Mutating a nanobody against a barstar domain-containing protein

The target was a barstar (barnase inhibitor) domain-containing protein: MKIYSADTWTVEELREQAADAGRRVLVIPAADTKRAVLQTFGEVLDFPEHYGVNLDALNDSLHDFADTVTDDGKEPLTFIWQVPAAFRSDRSFGIICEILQDAESYAGKGLSVITVCL

The starting nanobody, numbered sequentially along its chain, was: QVQLVESGGGMVQPGGSLRLSCAASGFTFLLRYMHWVRRAPGKGPEWVSTISGAEGTTYYADSVKGRFTISRDNAKNTLYLQMNSLKPEDTALYYCAKNIGYGRPLDFDGLYWGQGTQVTVSS

Co-folded model of the target and the binder:
Amino acid sequence: MKIYSADTWTVEELREQAADAGRRVLVIPAADTKRAVLQTFGEVLDFPEHYGVNLDALNDSLHDFADTVTDDGKEPLTFIWQVPAAFRSDRSFGIICEILQDAESYAGKGLSVITVCL
Amino acid sequence: QVQLVESGGGMVQPGGSLRLSCAASGFTFLLRYMHWVRRAPGKGPEWVSTISGAEGTTYYADSVKGRFTISRDNAKNTLYLQMNSLKPEDTALYYCAKNIGYGRPLDFDGLYWGQGTQVTVSS
């Protein structure tokens, strides 16, 4: 998983770079709290109604999502997760980074994750 | 390669306490459900306790609820079981276990097991 500063690379530049490499792109918008971040992942990735909005549920749902993306016969997917300064100090930030890195490794070439620190 | 090494077993009188440890390596410990399972003499495996990876949510068998506490130290890749108010019925070989695959196991065939540590509760 690659981590960028928004001061060095904009989200739009990173989106264009991924698209130029033939990848699909999803942007996970910035959110300030653990609950808001988890809800945003669920909304953008269309997690099922039973999604518990917790870190274990995110991990489970991301691995299920990774299977779907790798099996759908389309181009590899890039996530761009935007992280505001407020959430970088949250204890869940490091844990979500580990979850995203594990999902990236699980999916192999099918999924790449970019984190942009705003 | 996955390694799970249990320690802290021993002989203790009824009403006593022991703390088991499990040193884990070869996998992302933080994200995995971790379990304690025990095998009493002449019996099959019995689930004791589970702790979730990211949230640290704990689950207990009714037979140990209120007496045992599962915990983890993700910085040290170590799983713990604090056993209080021990009874002769708690005598068993205690195993640290993790899921072989992704997700939460529903049966013992889905677990990777350590070698176990013996707990003996007797007068």
């Amino acid at each position: 998983m690659k981590i960028y500063s928004a001061d060095t690379w904009t989200v739009e530049e990173l989106r264009e770079q991924a698209a130029d490499a033939g990848r699909r792109v999803l942007v996970i918008p910035a959110a300030d709290t653990k609950r808001a971040v988890l809800q945003t992942f669920g909304e953008v990735l269309d997690f099922p109604e039973h999604y518990g909005v917790n870190l274990d549920a995110l991990n489970d749902s991301l691995h299920d999502f990774a299977d779907t993306v790798t099996d759908d016969g389309k181009e590899p997917l890039t996530f761009i997760w935007q992280v505001p300064a407020a959430f970088r100090s949250d204890r869940s930030f490091g844990i979500i980074c580990e979850i995203l890195q594990d999902a990236e490794s699980y999916a192999g070439k099918g999924l790449s994750v970019i984190t942009v620190c705003l | 390669q996955v390694q799970l090494v249990e320690s802290g077993g021993g002989m203790v009188q009824p009403g006593g306490s022991l703390r088991l440890s499990c040193a884990a390596s070869g996998f992302t410990f933080l994200l995995r459900y971790m379990h304690w399972v025990r095998r009493a003499p002449g019996k099959g495996p019995e689930w004791v306790s589970t702790i979730s990876g990211a949230e640290g949510t704990t689950y207990y068998a009714d037979s140990v609820k209120g007496r045992f506490t599962i915990s983890r130290d993700n910085a040290k890749n170590t799983l713990y079981l604090q056993m209080n108010s021990l009874k002769p019925e708690d005598t068993a070989l205690y195993y640290c276990a993790k899921n072989i695959g992704y997700g939460r196991p529903l049966d013992f065939d889905g677990l990777y097991w350590g070698q176990g540590t013996q707990v003996t509760v007797s007068s």

All structures and binding changes described here were predicted by computation, not observed in experiments.

1. The first design carried S52D in CDR2 of the binder, where serine had formed a hydrogen bond to target D56. With this mutation, predicted affinity held about steady, and the starting design remained the running best. The aspartate lay against D56 despite their like charges. Binder R32 lost its salt bridge to target D102, while binder Y33 gained contacts with target D56 and D60, and binder L31 reached target N59. These gains may have offset the repulsion and the lost bonds.

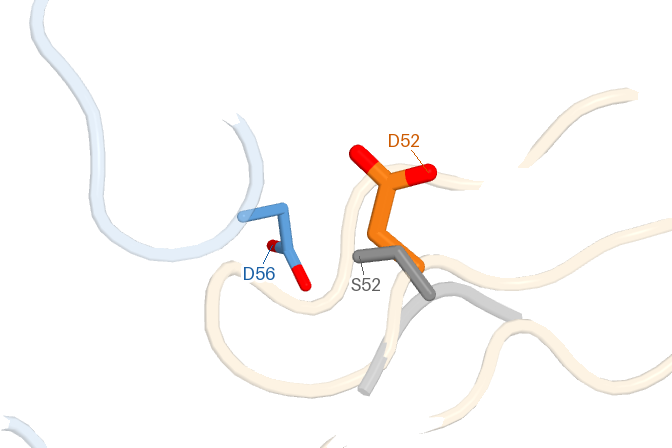
S52D beside target D56, with the old side chain in gray, the new one in orange and the target in blue. Only one of the repeated predictions is pictured each time, with dashes for its possible hydrogen bonds; a bond that most other predictions lack is treated as absent in the text.

2. R32H/S52I replaced two polar binder residues: R32 in CDR1, which paired with target D102, and S52, the partner of target D56. The computed verdict was a severely impaired binder. No reliable pose emerged. Histidine is shorter than arginine and mostly uncharged, and isoleucine has no hydroxyl, so either mutation could have deprived a target carboxylate of its partner.

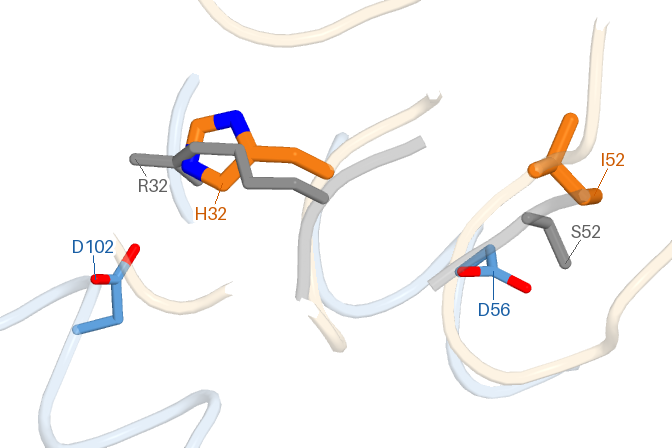
R32H/S52I with target D56 and D102.

3. Y102R changed a CDR3 tyrosine that rested against target H63. In predicted binding, this design roughly matched the running best and was not kept. The arginine retained the H63 contact and added salt bridges to target D64 and D67 and a hydrogen bond to target Y106. The contacts did not explain the lack of gain, although exposed salt bridges often barely repay the cost of shedding water and immobilizing a long side chain.

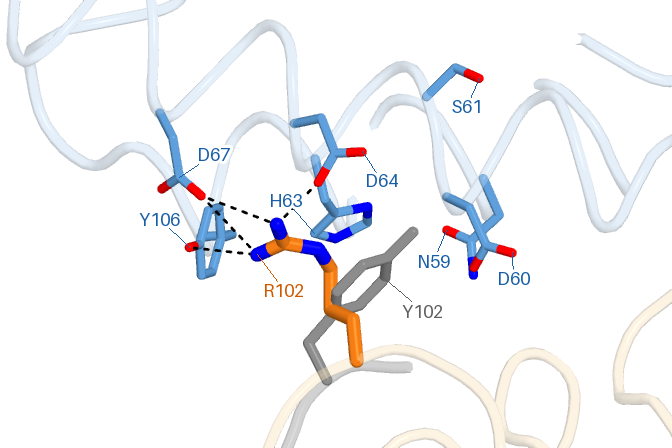
Y102R among target H63, D64, D67 and Y106.

4. L31Q/Y33R altered CDR1, where L31 packed against target I99 and D102 and Y33 only grazed target D56 and D60. When the binder carried both, its modelled affinity fell sharply. The complex could not be placed with confidence. Glutamine may have been too polar for the surface of I99, but the effect of the arginine could not be separated from it.

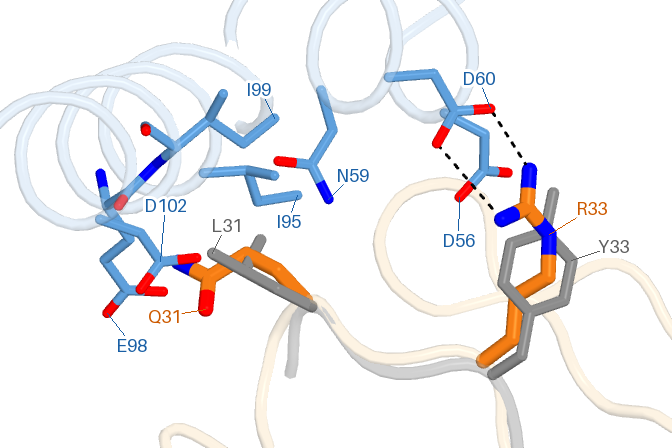
L31Q/Y33R with target D56, D60, I99 and D102.

5. L30A/S52D shortened binder L30, a CDR1 residue touching target E98, and again put aspartate opposite target D56. The prediction was a weaker binder, with no dependable pose. Because S52D alone had been neutral, the loss probably arose from L30A or from the combination. The leucine may have supported its own loop as well as touching the target.

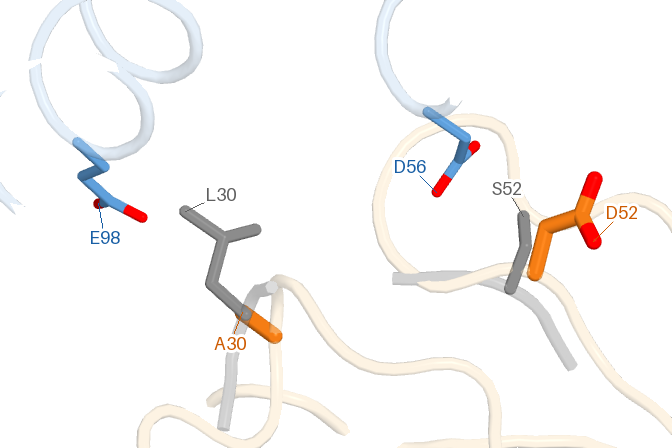
L30A/S52D with target D56 and E98.

6. R32K/R104P changed the binder arginine that bridged to target D102 and a CDR3 arginine with no persistent target contact. The pair stood about level with the running best in computed binding and was set aside. K32 found no lasting partner, and P104 only brushed target D60. The salt bridge therefore seemed dispensable here, unless the proline compensated for its loss.

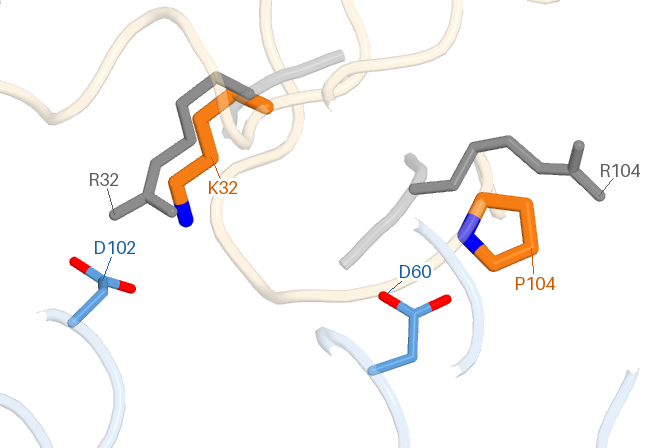
R32K/R104P with target D60 and D102.

7. G53H/E55Q lay in CDR2. Binder G53 had only slight contact with target D56, whereas binder E55 formed a salt bridge to target K34, packed against target N54, L55 and D56, and made hydrogen bonds to the last two. With these mutations, expected affinity dropped steeply. No trustworthy pose was found. Removing the charge opposite K34 was a plausible cause, as was crowding the loop with a ring where glycine had been.

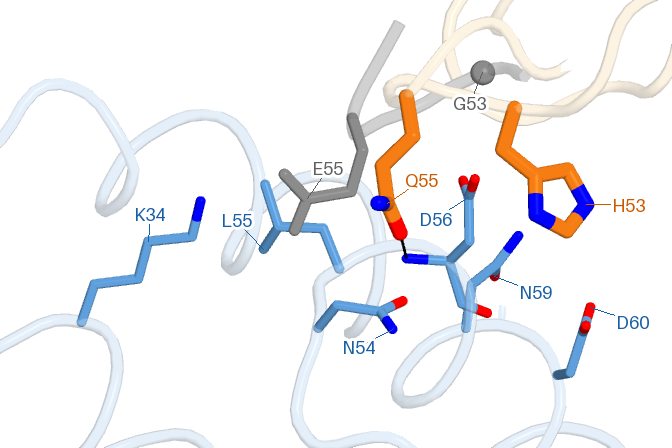
G53H/E55Q with target K34, N54, L55 and D56.

8. L31Y/Y33N enlarged the binder leucine lying on target I99 and D102 and shrank the tyrosine at the edge of target D56 and D60. This variant was predicted to be a much poorer binder. Its placement was uncertain. A broad, rigid ring at position 31 might have fitted poorly where leucine sat, though this design alone could not distinguish the two mutations.

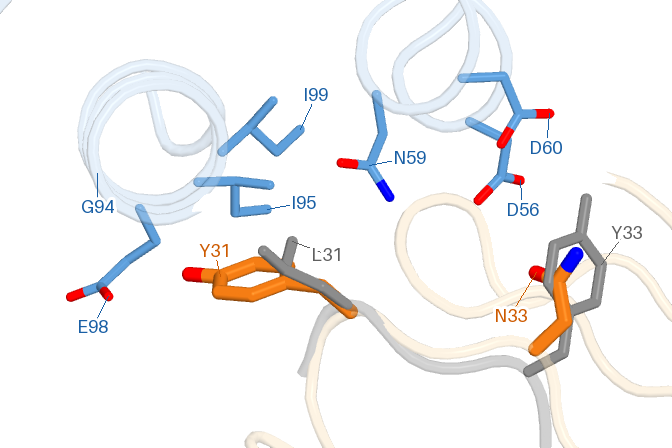
L31Y/Y33N with target D56, D60, I95, E98 and I99.

9. A54F replaced a CDR2 alanine that touched target L55 and hydrogen bonded through its backbone to target D56. In modelled binding, it fell far behind the running best. Although no convincing pose was obtained, the loss belonged to this single mutation. The phenyl ring was probably too large or inflexible for the space beside L55.

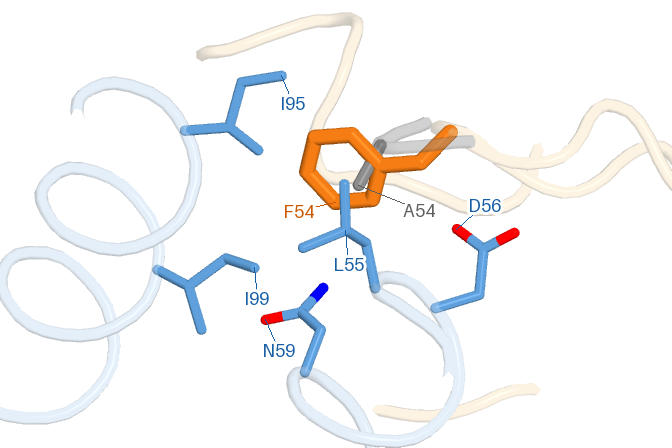
A54F among target L55, D56, I95 and I99.

10. S52F/Y102R replaced the binder serine bonded to target D56 and the tyrosine against target H63. With both in place, predicted affinity declined, and the binding geometry was unresolved. Y102R alone had been neutral, which pointed toward S52F. A bulky nonpolar ring would be expected to suit the D56 carboxylate poorly.

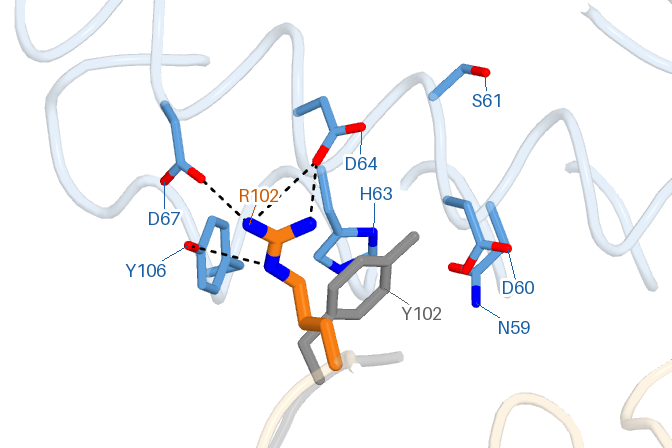
The Y102R mutation of this design, with target H63, D64, D67 and Y106.

11. Y33N by itself changed the CDR1 tyrosine that skimmed target D56 and D60. The computed verdict was a roughly equivalent binder, and the starting design stayed the running best. The asparagine made only a glancing contact with D56, against which binder A54 now also packed. This tolerance suggested that L31Y had caused most of the loss in design 8.

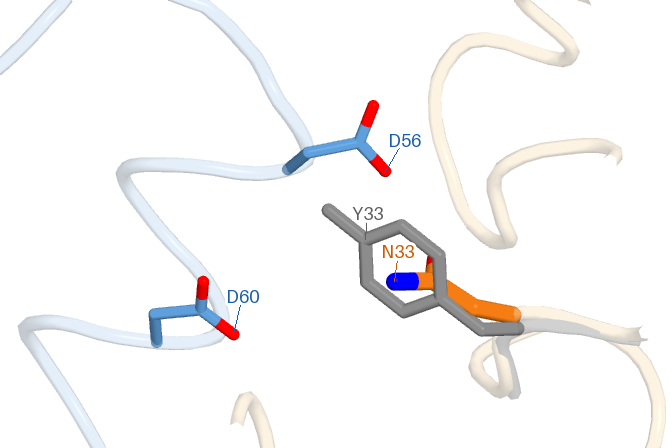
Y33N beside target D56 and D60.

12. E55T/Y102S shortened both the binder glutamate that engaged target K34 and N54 through D56 and the tyrosine on target H63. The pair greatly underperformed the running best in predicted binding and gave no credible pose. Threonine could not supply the salt bridge, and serine offered little packing surface. As in design 7, loss of E55 was a suspect, but a second mutation clouded the inference.

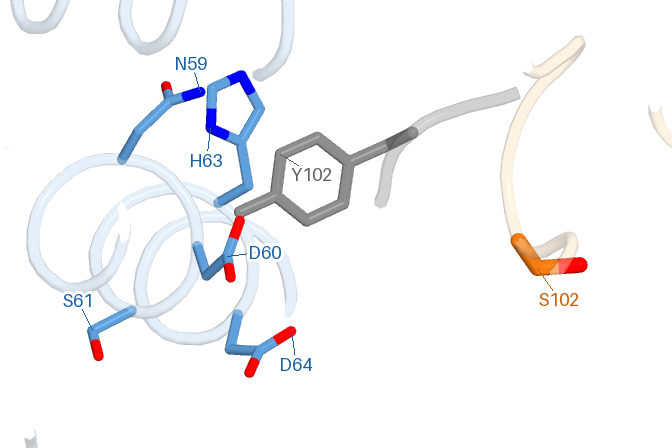
Y102S, with the variant laid onto the earlier design's pose, near target N59, D60, H63 and D64.

13. A54I placed a branched aliphatic side chain at the CDR2 position that touched target L55 and bonded through its backbone to target D56. With this mutation, predicted affinity rose, and the design became the running best. The isoleucine kept both interactions and packed additionally against target D56, I95 and I99. It apparently filled a hydrophobic patch that alanine could not span and phenylalanine did not fit. Elsewhere, binder Y33 gained a hydrogen bond to target D60, and binder L31 and S52 packed against target N59 and D56, respectively. Binder L30 and E55 ceased packing against target E98 and L55, so neither of those contacts appeared essential.

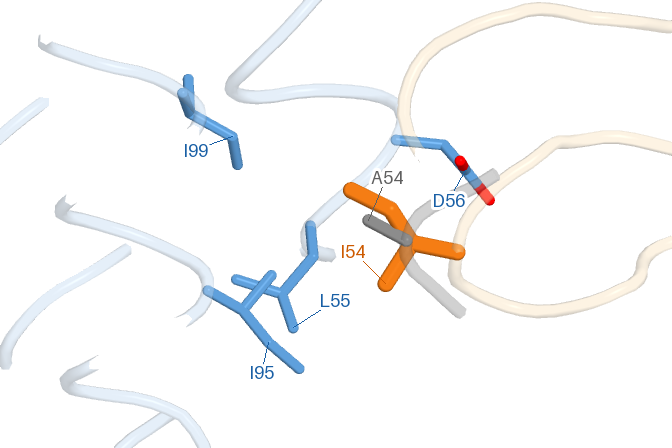
A54I among target L55, D56, I95 and I99.

14. S52I/I54L was made in the design carrying I54. Binder S52 had bonded to target D56, and I54 had lain against target L55, D56, I95 and I99. The result was a far weaker predicted binder, without a well-defined pose. Leucine branches differently from isoleucine and may have fitted less well. However, S52I alone might have sufficed, since designs 2 and 10 had also lost ground with a large nonpolar residue there.

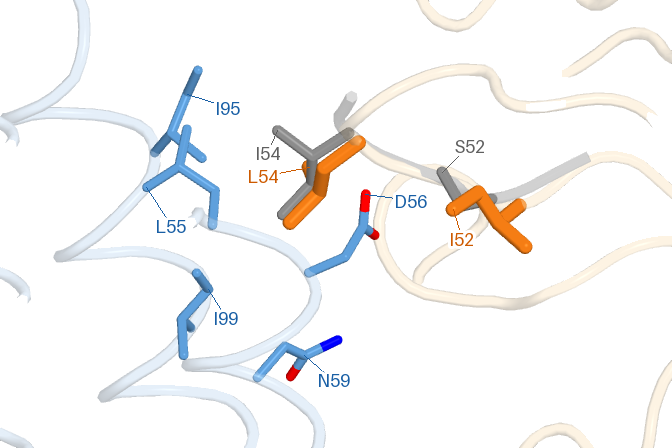
S52I/I54L with target L55, D56, I95 and I99.

15. T28S/I54W changed a CDR1 threonine in marginal contact with target E98 and D102, together with the isoleucine on target L55, I95 and I99. Its computed binding ranked far below that of the running best, and its orientation remained in doubt. T28S removed only a methyl group, so the likelier cause was the large indole ring, in keeping with the result for phenylalanine at position 54.

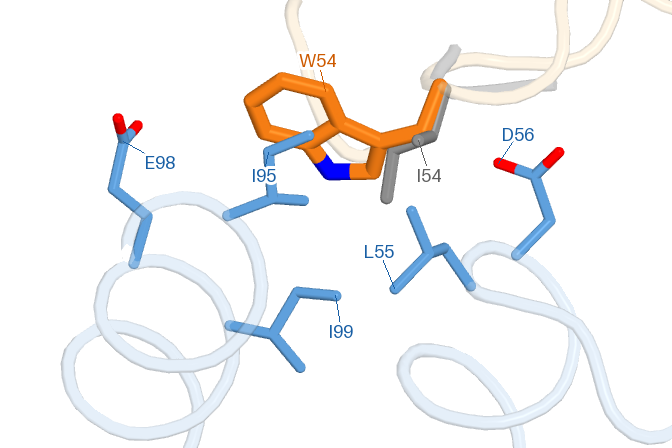
The I54W mutation of this design, with target L55, D56, I95, E98 and I99.

16. G101K/Y102Q changed adjacent CDR3 residues. In the running best, binder G101 had no consistent target contact, while binder Y102 packed against target H63, D64 and Y106 and hydrogen bonded to target D67. With both mutations, modelled affinity rose greatly, and this design became the running best. K101 formed a salt bridge to D67. Q102 packed against target N59 and H63 and hydrogen bonded to target D60, while binder L31 stopped packing against N59. The pair probably suited this acidic helical face by giving separate partners to D67 and D60, although neither mutation was tested alone.

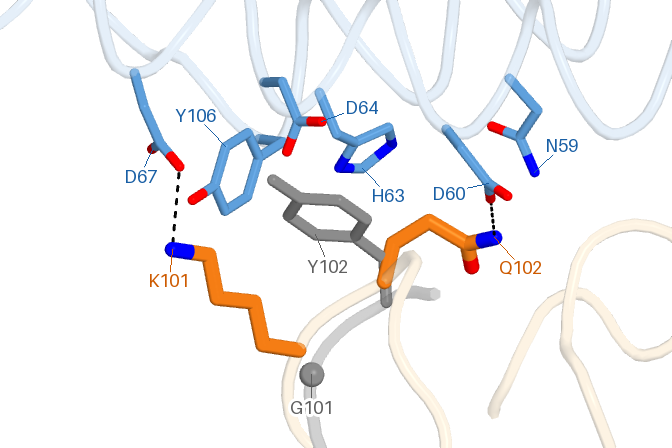
G101K/Y102Q with target N59, D60, H63, D64, D67 and Y106.

17. Q102Y/D107N restored tyrosine in place of the binder glutamine that contacted target N59, D60 and H63, and neutralized a CDR3 aspartate with no stable target contact. In predicted binding, the pair underperformed the running best and was not kept. The tyrosine packed against target H63 and Y106 and hydrogen bonded to target D102, while binder N107 remained unengaged. Binder R32 and K101 both lost their salt bridges, and binder E55 approached the like charge of target D56. These changes and the lost bond to D60 apparently outweighed added packing by binder L31 and I54. Q102Y was the likelier cause, though D107N could have altered the loop.

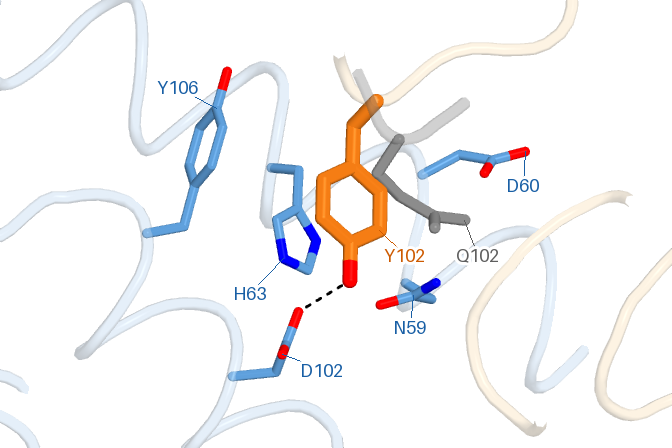
The Q102Y mutation of this design, with target N59, D60, H63, D102 and Y106.

The best design overall was design 16, carrying A54I/G101K/Y102Q. It was predicted to bind far better than the starting nanobody, and its interface was modelled with confidence. Its sequence was: QVQLVESGGGMVQPGGSLRLSCAASGFTFLLRYMHWVRRAPGKGPEWVSTISGIEGTTYYADSVKGRFTISRDNAKNTLYLQMNSLKPEDTALYYCAKNIKQGRPLDFDGLYWGQGTQVTVSS

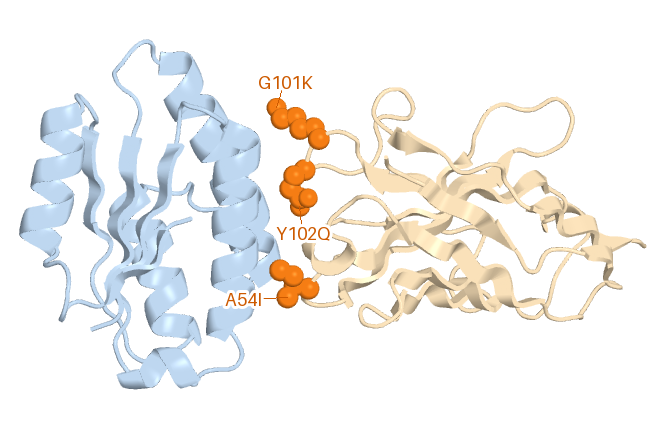
The whole final complex, with the target in pale blue, the binder in pale orange and the side chains of A54I/G101K/Y102Q as orange spheres.

For this target, the predictions favored a binder that covered a small hydrophobic patch and offered polar or positive partners to the surrounding aspartates. Isoleucine at binder position 54 suited target L55, I95 and I99, with binder L31 alongside on I99. In CDR2, a small polar S52 met target D56, and an acidic E55 met target K34. In CDR3, lysine at 101 and glutamine at 102 were favored together, opposite target D67 and D60. Binder R32 and Y33 added bonds to target D102 and D60, although lysine and asparagine, respectively, had been tolerated at those positions in the starting background.

The clearest feature to avoid was an aromatic ring at binder position 54. The predictions also disfavored large nonpolar residues at 52 and replacement of L31 or E55, and gave some reason to retain L30, though these inferences rested on paired mutations. Additional salt bridges did not by themselves ensure better predicted binding, as Y102R showed.